# Side-chain edits in a minibinder against FabZ

The target is the 3-hydroxyacyl-[acyl-carrier-protein] dehydratase FabZ of Polynucleobacter necessarius subsp. necessarius.

Target sequence: MSTPIAIDINKILKLLPHRYPFLLVDRVLEISPRESITALKNVTMNEPFFQGHFPGFPMMPGVLIIEALAQTAALLTFSDERAEDAIYYFAGIDGARFKKPVLPGDQLIMTAKLERDRAGIYKFAVQATADGEIAAEANITCAVRTKGA

Starting minibinder sequence: DAEVARRMKYFRIIVDMYFNNNGIDSEEKKEKVLQKGLEFFKKHKDEHIDVEEFPPLVIKFYEEVQ

Computed backbone of the complex, before any changes:
């Protein structure tokens, strides 16, 4: 079954500054502006982080799952309006849990829901699943400011 | 206990990974490591344990069953 693509990799490259090996979002599947976003990353045996995390135990580092979720949230904030002058600050992570190992061959489904948008401070509830099971969840706080503001 | 069972499901995946990737061909030692995992998760059932902790636990338990 084909999964629809709301934003392909070519548009993601225009919206996010991240590049190999730190770009961790392959596609946006669904987006509701100022509400929520669902994106995916294919996790392959070719990922550079498997070289060191860990020898004999290829599993995606939890901190990189959180980074992928933060990039997903950033796409929600930038997709409504491309803010070339915006500076994005990752200000906090609360309640991070890592419940299922994410392994080579997994498709990581990432969801970010905007919980609060006040004075350039954005709070998100974020979750990643693999094979329909929760792999990671957290609340993240980001600050977005226009350059010169 | 549902949480212990859930943790053991994923712990077994990590144990299999370790044994396979390190060429350890001993079902006896694997079962001993899994039993240590079960005892650990039962003892700590009310604590937060993230899967990032599983690889060090597998190594520790494997060393204990040598």
């Amino acid at each position: 079954m084909s999964t629809p693509i709301a934003i392909d990799i070519n548009k993601i490259l225009k919206l996010l500054p991240h590049r190999y090996p730190f770009l961790l979002v392959d596609r946006v599947l669904e987006i509701s502006p100022r509400e929520s976003i669902t994106a995916l990353k294919n996790v392959t045996m070719n990922e550079p982080f498997f070289q060191g995390h860990f020898p004999g135990f290829p599993m995606m580092p939890g901190v990189l799952i959180i980074e992928a979720l933060a990039q997903t949230a950033a796409l929600l904030t930038f997709s409504d309006e491309r803010a070339e002058d915006a500076i994005y600050y990752f200000a906090g992570i609360d309640g991070a849990r890592f419940k299922k190992p994410v392994l080579p061959g997994d498709q990581l489904i990432m969801t970010a829901k905007l919980e609060r948008d006040r004075a350039g401070i954005y709070k998100f509830a974020v979750q990643a699943t693999a094979d329909g099971e929760i792999a990671a969840e957290a609340n993240i706080t980001c600050a977005v400011r226009t350059k010169g503001a | 206990d549902a949480e212990v069972a859930r943790r053991m499901k994923y712990f077994r995946i990590i144990v299999d990974m370790y044994f396979n990737n390190n060429g350890i061909d001993s079902e006896e030692k694997k079962e001993k490591v899994l039993q240590k995992g079960l005892e650990f998760f039962k003892k700590h059932k009310d604590e937060h344990i993230d899967v990032e902790e599983f690889p060090p636990l597998v190594i520790k338990f494997y060393e204990e069953v040598q």

All structures and binding outcomes described here are computational predictions, not measurements.

(1) The first mutant changes binder isoleucine 14 to leucine and glutamate 52 to tyrosine, and scores above the starting design. In helix 3, Glu52 hydrogen-bonds to target His53 and the Gly62 backbone. The tyrosine instead packs against target His53, Met59, Pro61, Gly62 and Phe98, and hydrogen-bonds to the Met60 and Gly62 backbone. In helix 1, Leu14 keeps target Phe57 and exchanges Pro101 for Met59. The ring plausibly fills a largely nonpolar pocket, although neither edit is tested alone. Both are carried forward.

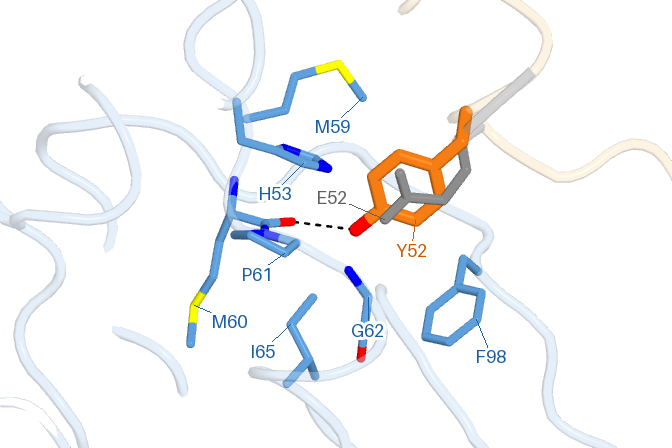
Glutamate 52 to tyrosine, with the old side chain gray, the new one orange, and target residues including His53, Met59 and Phe98 blue. The close-ups each come from a single predicted structure, whose polar contacts are dashed; the text counts only contacts that most of the models share.

(2) Changing phenylalanine 40 to tyrosine and histidine 48 to tyrosine gives a mutant that scores above the best design so far. Position 40, in helix 2, makes no lasting target contact either way. In the binder's loop, Tyr48 lies against target Arg97 as histidine does, but adds a hydrogen bond to the Phe98 backbone, while binder Asp50 loses its own. Tyrosine's longer reach may account for the gain. Both edits are kept.

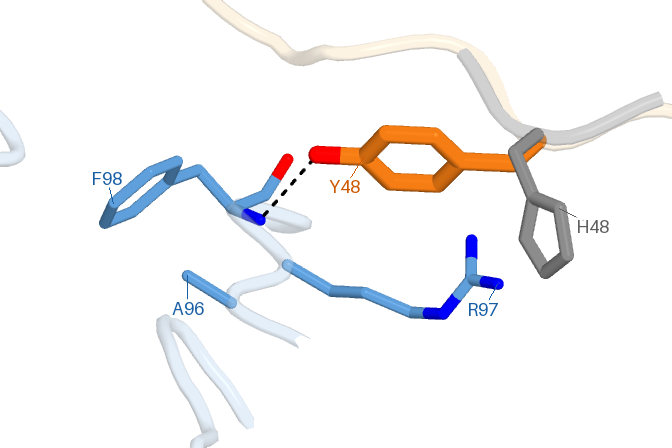
Histidine 48 to tyrosine, beside target Ala96, Arg97 and Phe98.

(3) With isoleucine 49 to valine and valine 58 to leucine, the mutant scores below the best design so far and is set aside. Either residue at loop position 49 only grazes target Phe98. In helix 3, Leu58 largely loses valine's contact with target Phe57, and binder Leu14, Tyr18 and Pro55 each lose contact with Phe57 or Met59. The longer side chain may unsettle this shared patch.

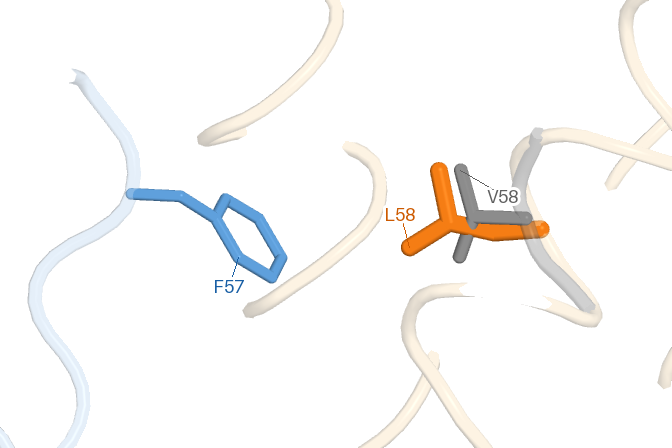
Valine 58 to leucine, beside target Phe57.

(4) The next mutant combines leucine 14 to tryptophan, valine 51 to tyrosine and proline 55 to glycine. It scores far below the best design so far and is discarded. All three original residues touch target Met59, and the mutant cannot be placed reliably on the target. Crowding by the large rings and loss of proline's rigidity are both possible causes.

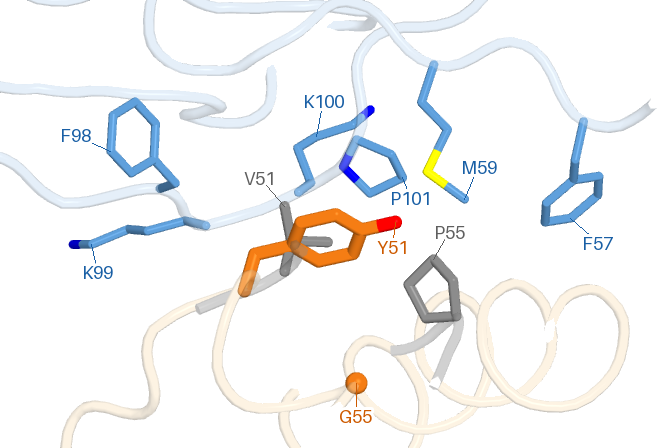
Valine 51 to tyrosine and proline 55 to glycine, with target Phe57, Met59 and Phe98 to Pro101.

(5) Asparagine 21 to aspartate, paired with valine 51 to leucine, scores far below the best design so far, which stands. In helix 3, Val51 nestles against target Met59 and Phe98 to Pro101, forming a backbone-to-backbone hydrogen bond with Phe98. Leucine retains only Lys100 and Pro101, and binder Tyr48 also loses its bond to Phe98. In helix 1, Asp21 touches target Gly56 without asparagine's hydrogen bond. Leucine's shape may hold the two backbones apart.

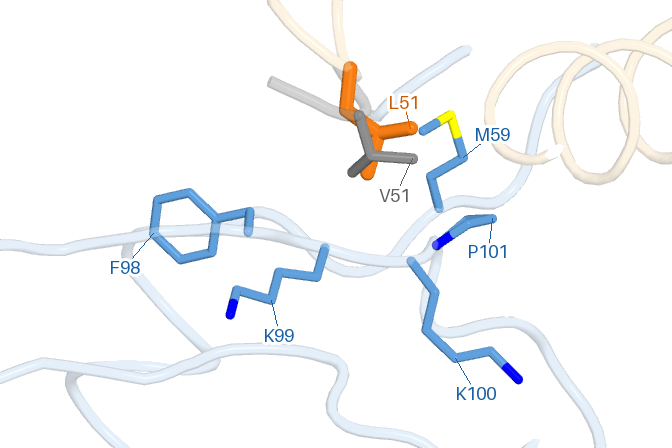
Valine 51 to leucine, against target Met59 and Phe98 to Pro101.

(6) A mutant carrying tyrosine 48 to glutamine and tyrosine 52 to aspartate scores far below the best design so far and is dropped. Gln48 hydrogen-bonds to target Arg97 instead of the Phe98 backbone. Asp52 merely brushes the target pocket around His53 and Met59, suggesting that a short, charged side chain replaces the ring poorly.

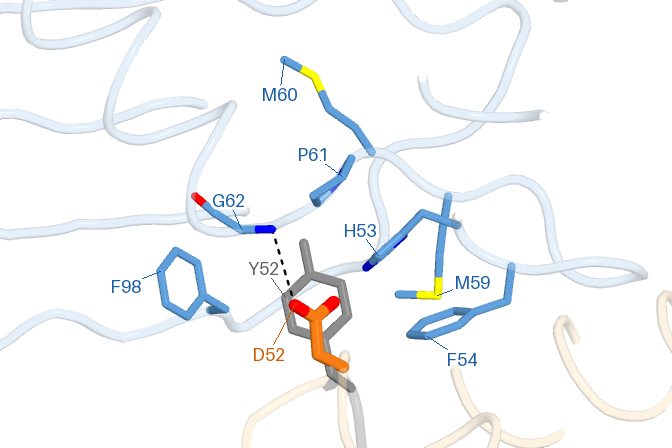
Tyrosine 52 to aspartate, among target residues including His53, Met59 and Gly62.

(7) When tyrosine 52 to valine accompanies proline 55 to tryptophan, the mutant scores far below the best design so far, and neither edit is kept. No dependable binding arrangement emerges. Valine presumably underfills the tyrosine's pocket, while tryptophan may be too bulky for proline's place against target Phe57 and Met59.

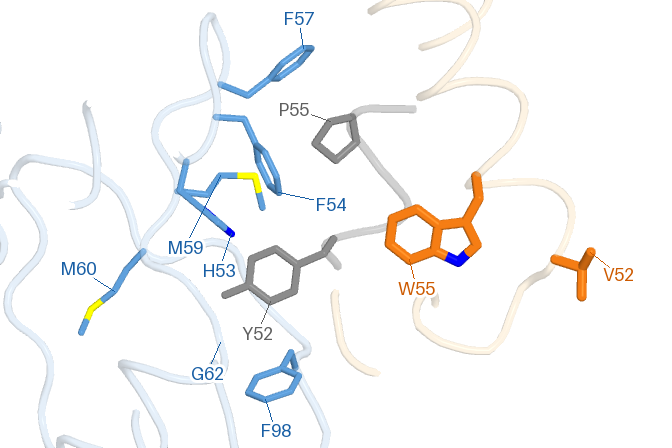
Tyrosine 52 to valine and proline 55 to tryptophan, overlaid on the earlier design's pose near target His53, Phe57 and Met59.

(8) Aspartate 50 to serine and valine 51 to leucine together score far below the best design so far and are rejected. Ser50 gives up only a marginal loop contact with target Phe98. Leu51 again loses target Met59 and Phe98, including the backbone bond, and binder Tyr48 disengages from Arg97 and Phe98. A similar loss beside a different partner edit points to leucine as the likely cause.

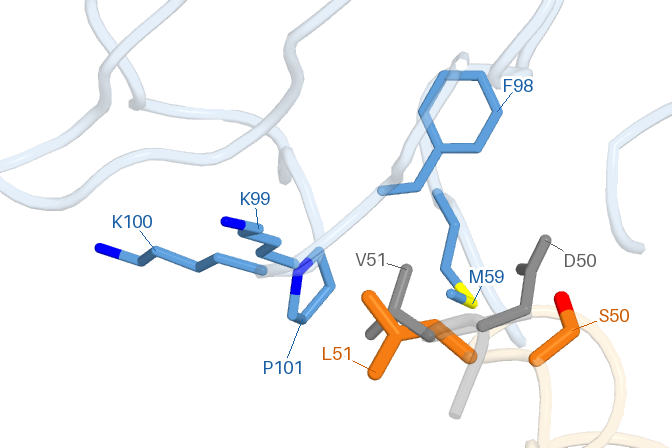
Valine 51 to leucine and aspartate 50 to serine, with target Met59 and Phe98 to Pro101.

(9) Changing tyrosine 48 to histidine and tyrosine 52 to glutamate restores two starting residues. The mutant scores below the best design so far, so the tyrosines stay. His48 hydrogen-bonds to target Arg97, and Glu52 to target His53 and Gly62, but these bonds apparently do not replace the lost ring packing and the bonds to the Met60 and Phe98 backbone.

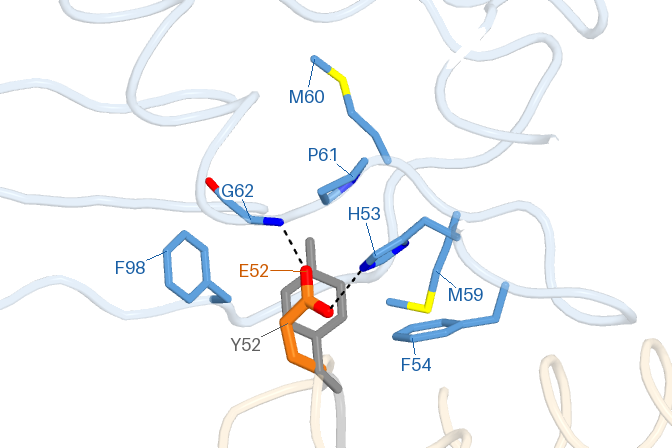
Tyrosine 52 to glutamate, near target His53, Pro61 and Gly62.

(10) The mutant with tyrosine 18 to asparagine and isoleucine 49 to leucine scores about level with the best design so far and is not adopted. Asn18, in helix 1, preserves the contact with target Phe57, and Leu49 skims target Phe98 as isoleucine does. Position 18 therefore seems not to need a ring.

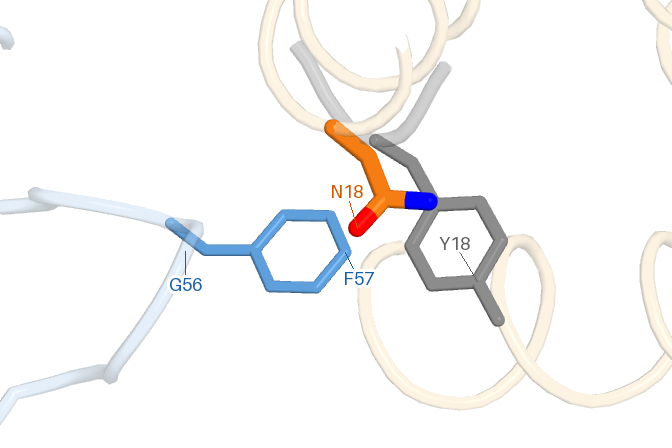
Tyrosine 18 to asparagine, beside target Gly56 and Phe57.

(11) Asparagine 21 to tyrosine, tyrosine 48 to aspartate and tyrosine 52 to valine yield a mutant that scores below the best design so far, which is retained. Tyr21 trades a hydrogen bond for packing on the target's Pro55 and Gly56. Asp48 gains a salt bridge to target Arg97 but loses the Phe98 bond, and Val52 reaches only target Phe54. The new charge pair seems not to offset the vacated pocket.

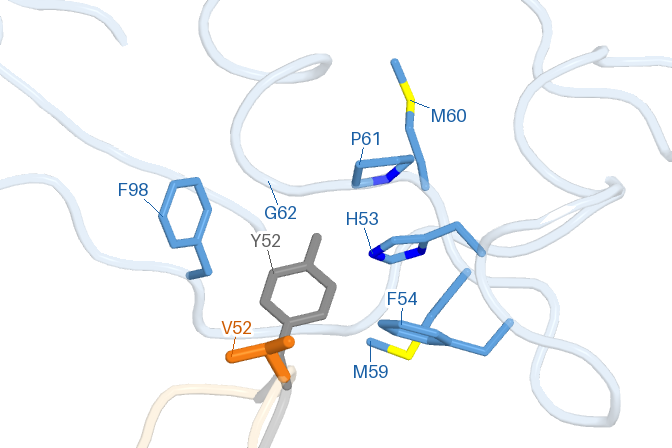
Tyrosine 52 to valine, near target His53, Phe54 and Met59.

(12) Combining leucine 14 to isoleucine with proline 55 to phenylalanine scores far below the best design so far, and both edits are dropped. Ile14 loses target Phe57, Phe55 loses target Met59, and binder Val51 and Val58 also shed contacts with this pair. Since isoleucine reaches Phe57 in the starting design, the bulky phenylalanine is the likelier disturbance.

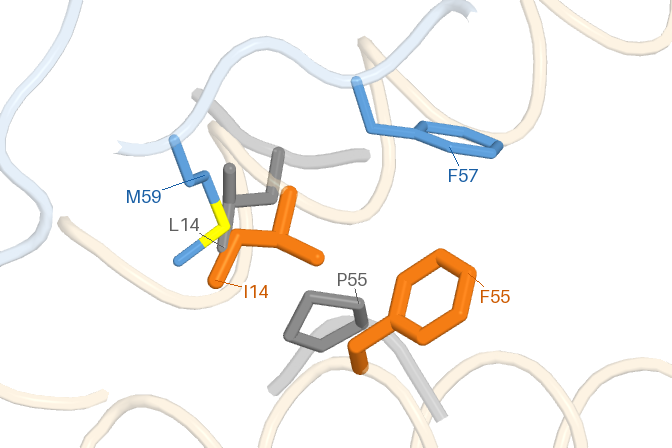
Leucine 14 to isoleucine and proline 55 to phenylalanine, against target Phe57 and Met59.

(13) With asparagine 21 to glutamate and valine 51 to isoleucine, the mutant scores roughly even with the best design so far, which stays in place. Glu21 touches target Gly56 without a hydrogen bond, so that bond appears dispensable. Ile51 keeps all of valine's contacts, including the backbone bond to target Phe98. Isoleucine, unlike leucine, shares valine's branch at the beta carbon, which may be the shape this site accepts.

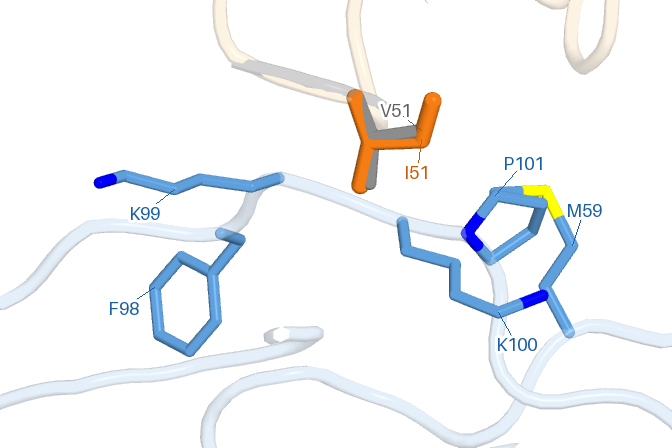
Valine 51 to isoleucine, against target Met59 and Phe98 to Pro101.

(14) This mutant edits helix 1: arginine 6 to serine, lysine 9 to alanine and asparagine 21 to valine. It scores far below the best design so far and is discarded. Gone are Arg6's hydrogen bond to the target Lys99 backbone, Lys9's salt bridge with target Glu133 and Asn21's bond to target Gly56. As mutant 13 tolerates the last loss, the two long, basic side chains probably matter more.

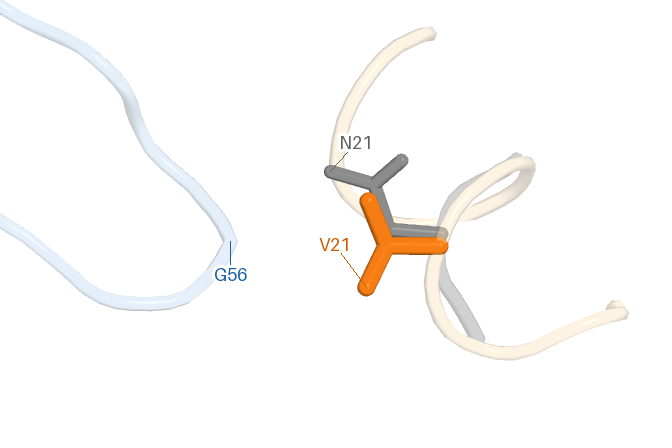
Asparagine 21 to valine, beside target Gly56.

(15) Methionine 17 to aspartate with valine 51 to tryptophan scores far below the best design so far and is not kept. The modelled complex is too uncertain to show new contacts. Met17, in helix 1, normally covers target Pro58 and Leu103, a nonpolar surface unlikely to suit a carboxylate, and tryptophan probably overfills valine's site.

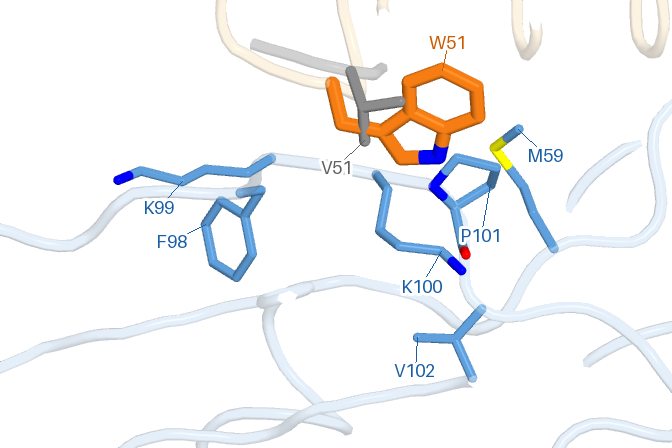
Valine 51 to tryptophan, with target Met59 and Phe98 to Val102.

(16) After the edits tyrosine 18 to glutamate and tyrosine 48 to leucine, the mutant scores far below the best design so far and is set aside. Its position on the target is unresolved. Glutamate would bring a charge beside target Phe57, and leucine's side chain cannot hydrogen-bond to target Phe98; either could be responsible.

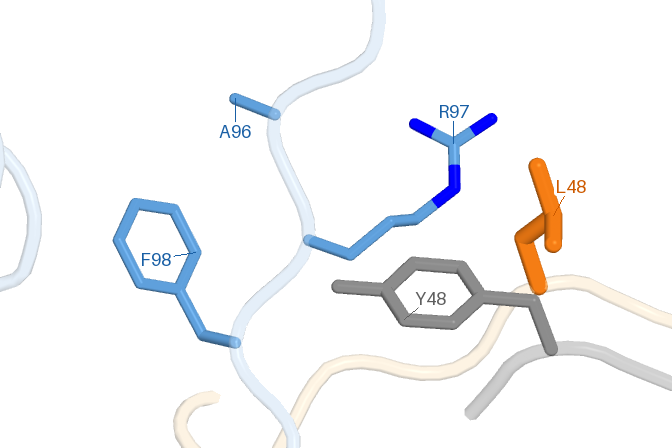
Tyrosine 48 to leucine, beside target Ala96, Arg97 and Phe98.

(17) A mutant combining methionine 8 to alanine, lysine 42 to glutamate and proline 56 to alanine scores above the best design so far, and all three edits are carried forward. These positions, in helices 1, 2 and 3 respectively, have no persistent target contact before or after, so contacts do not explain the gain. Alanine may stabilize the helices, particularly in place of proline.

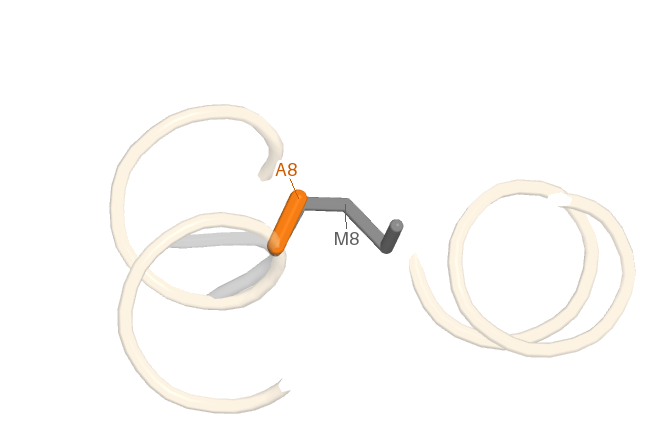
Methionine 8 to alanine, with no target residue near enough to draw.

(18) Tyrosine 18 to threonine and tyrosine 48 to glutamate score far below the best design so far, and neither is kept. No trustworthy placement is predicted, so the cause is uncertain. Threonine is a poor helix former, and glutamate, despite its charge complementing target Arg97, may not reproduce tyrosine's packing and bond to Phe98.

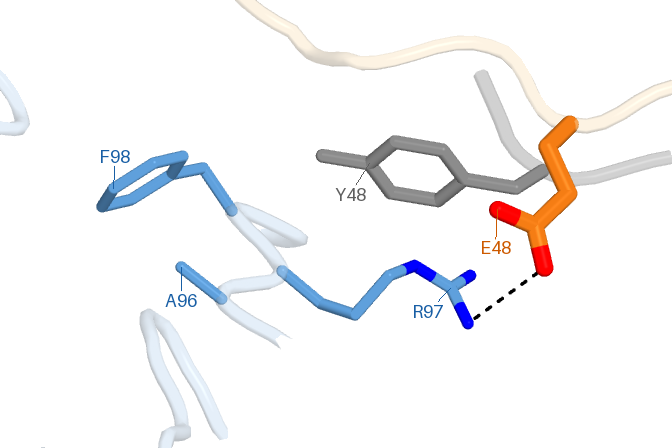
Tyrosine 48 to glutamate, beside target Ala96, Arg97 and Phe98.

The best design overall is mutant 17, which also carries the edits of mutants 1 and 2. It scores far above the starting design, and its interface is predicted with confidence.

Final sequence: DAEVARRAKYFRILVDMYFNNNGIDSEEKKEKVLQKGLEYFEKHKDEYIDVYEFPALVIKFYEEVQ

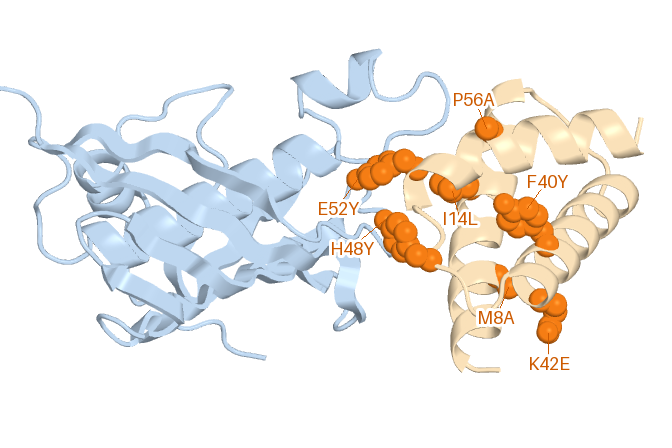
The final complex, with the target pale blue, the binder pale orange and side chains that differ from the start as orange spheres.

The predictions favor a binder that combines closely fitted nonpolar packing with hydrogen bonds to the FabZ backbone. At its center, they prefer tyrosine at position 52 for the target pocket around His53 and Met59, valine or isoleucine at 51 to preserve backbone pairing with target Phe98, and tyrosine at 48 along target Arg97. Binder Leu14, Pro55, Val58 and Ile59 surround target Phe57 with modestly sized nonpolar side chains, while Met17 covers target Pro58 and Leu103. Binder Tyr10, never edited, meets target Lys100, Pro101 and Glu133, and the basic Arg6 and Lys9 appear worth keeping. Positions 18, 21 and 49 accept some variation, and edits away from the interface can help.

The predictions disfavor leucine at 51, aromatic rings at 51 or 55, small or acidic residues at 52, replacement of Tyr48, and possibly leucine at 58 or an acidic residue at 17. Because every mutant carries several edits, each of these preferences remains an inference.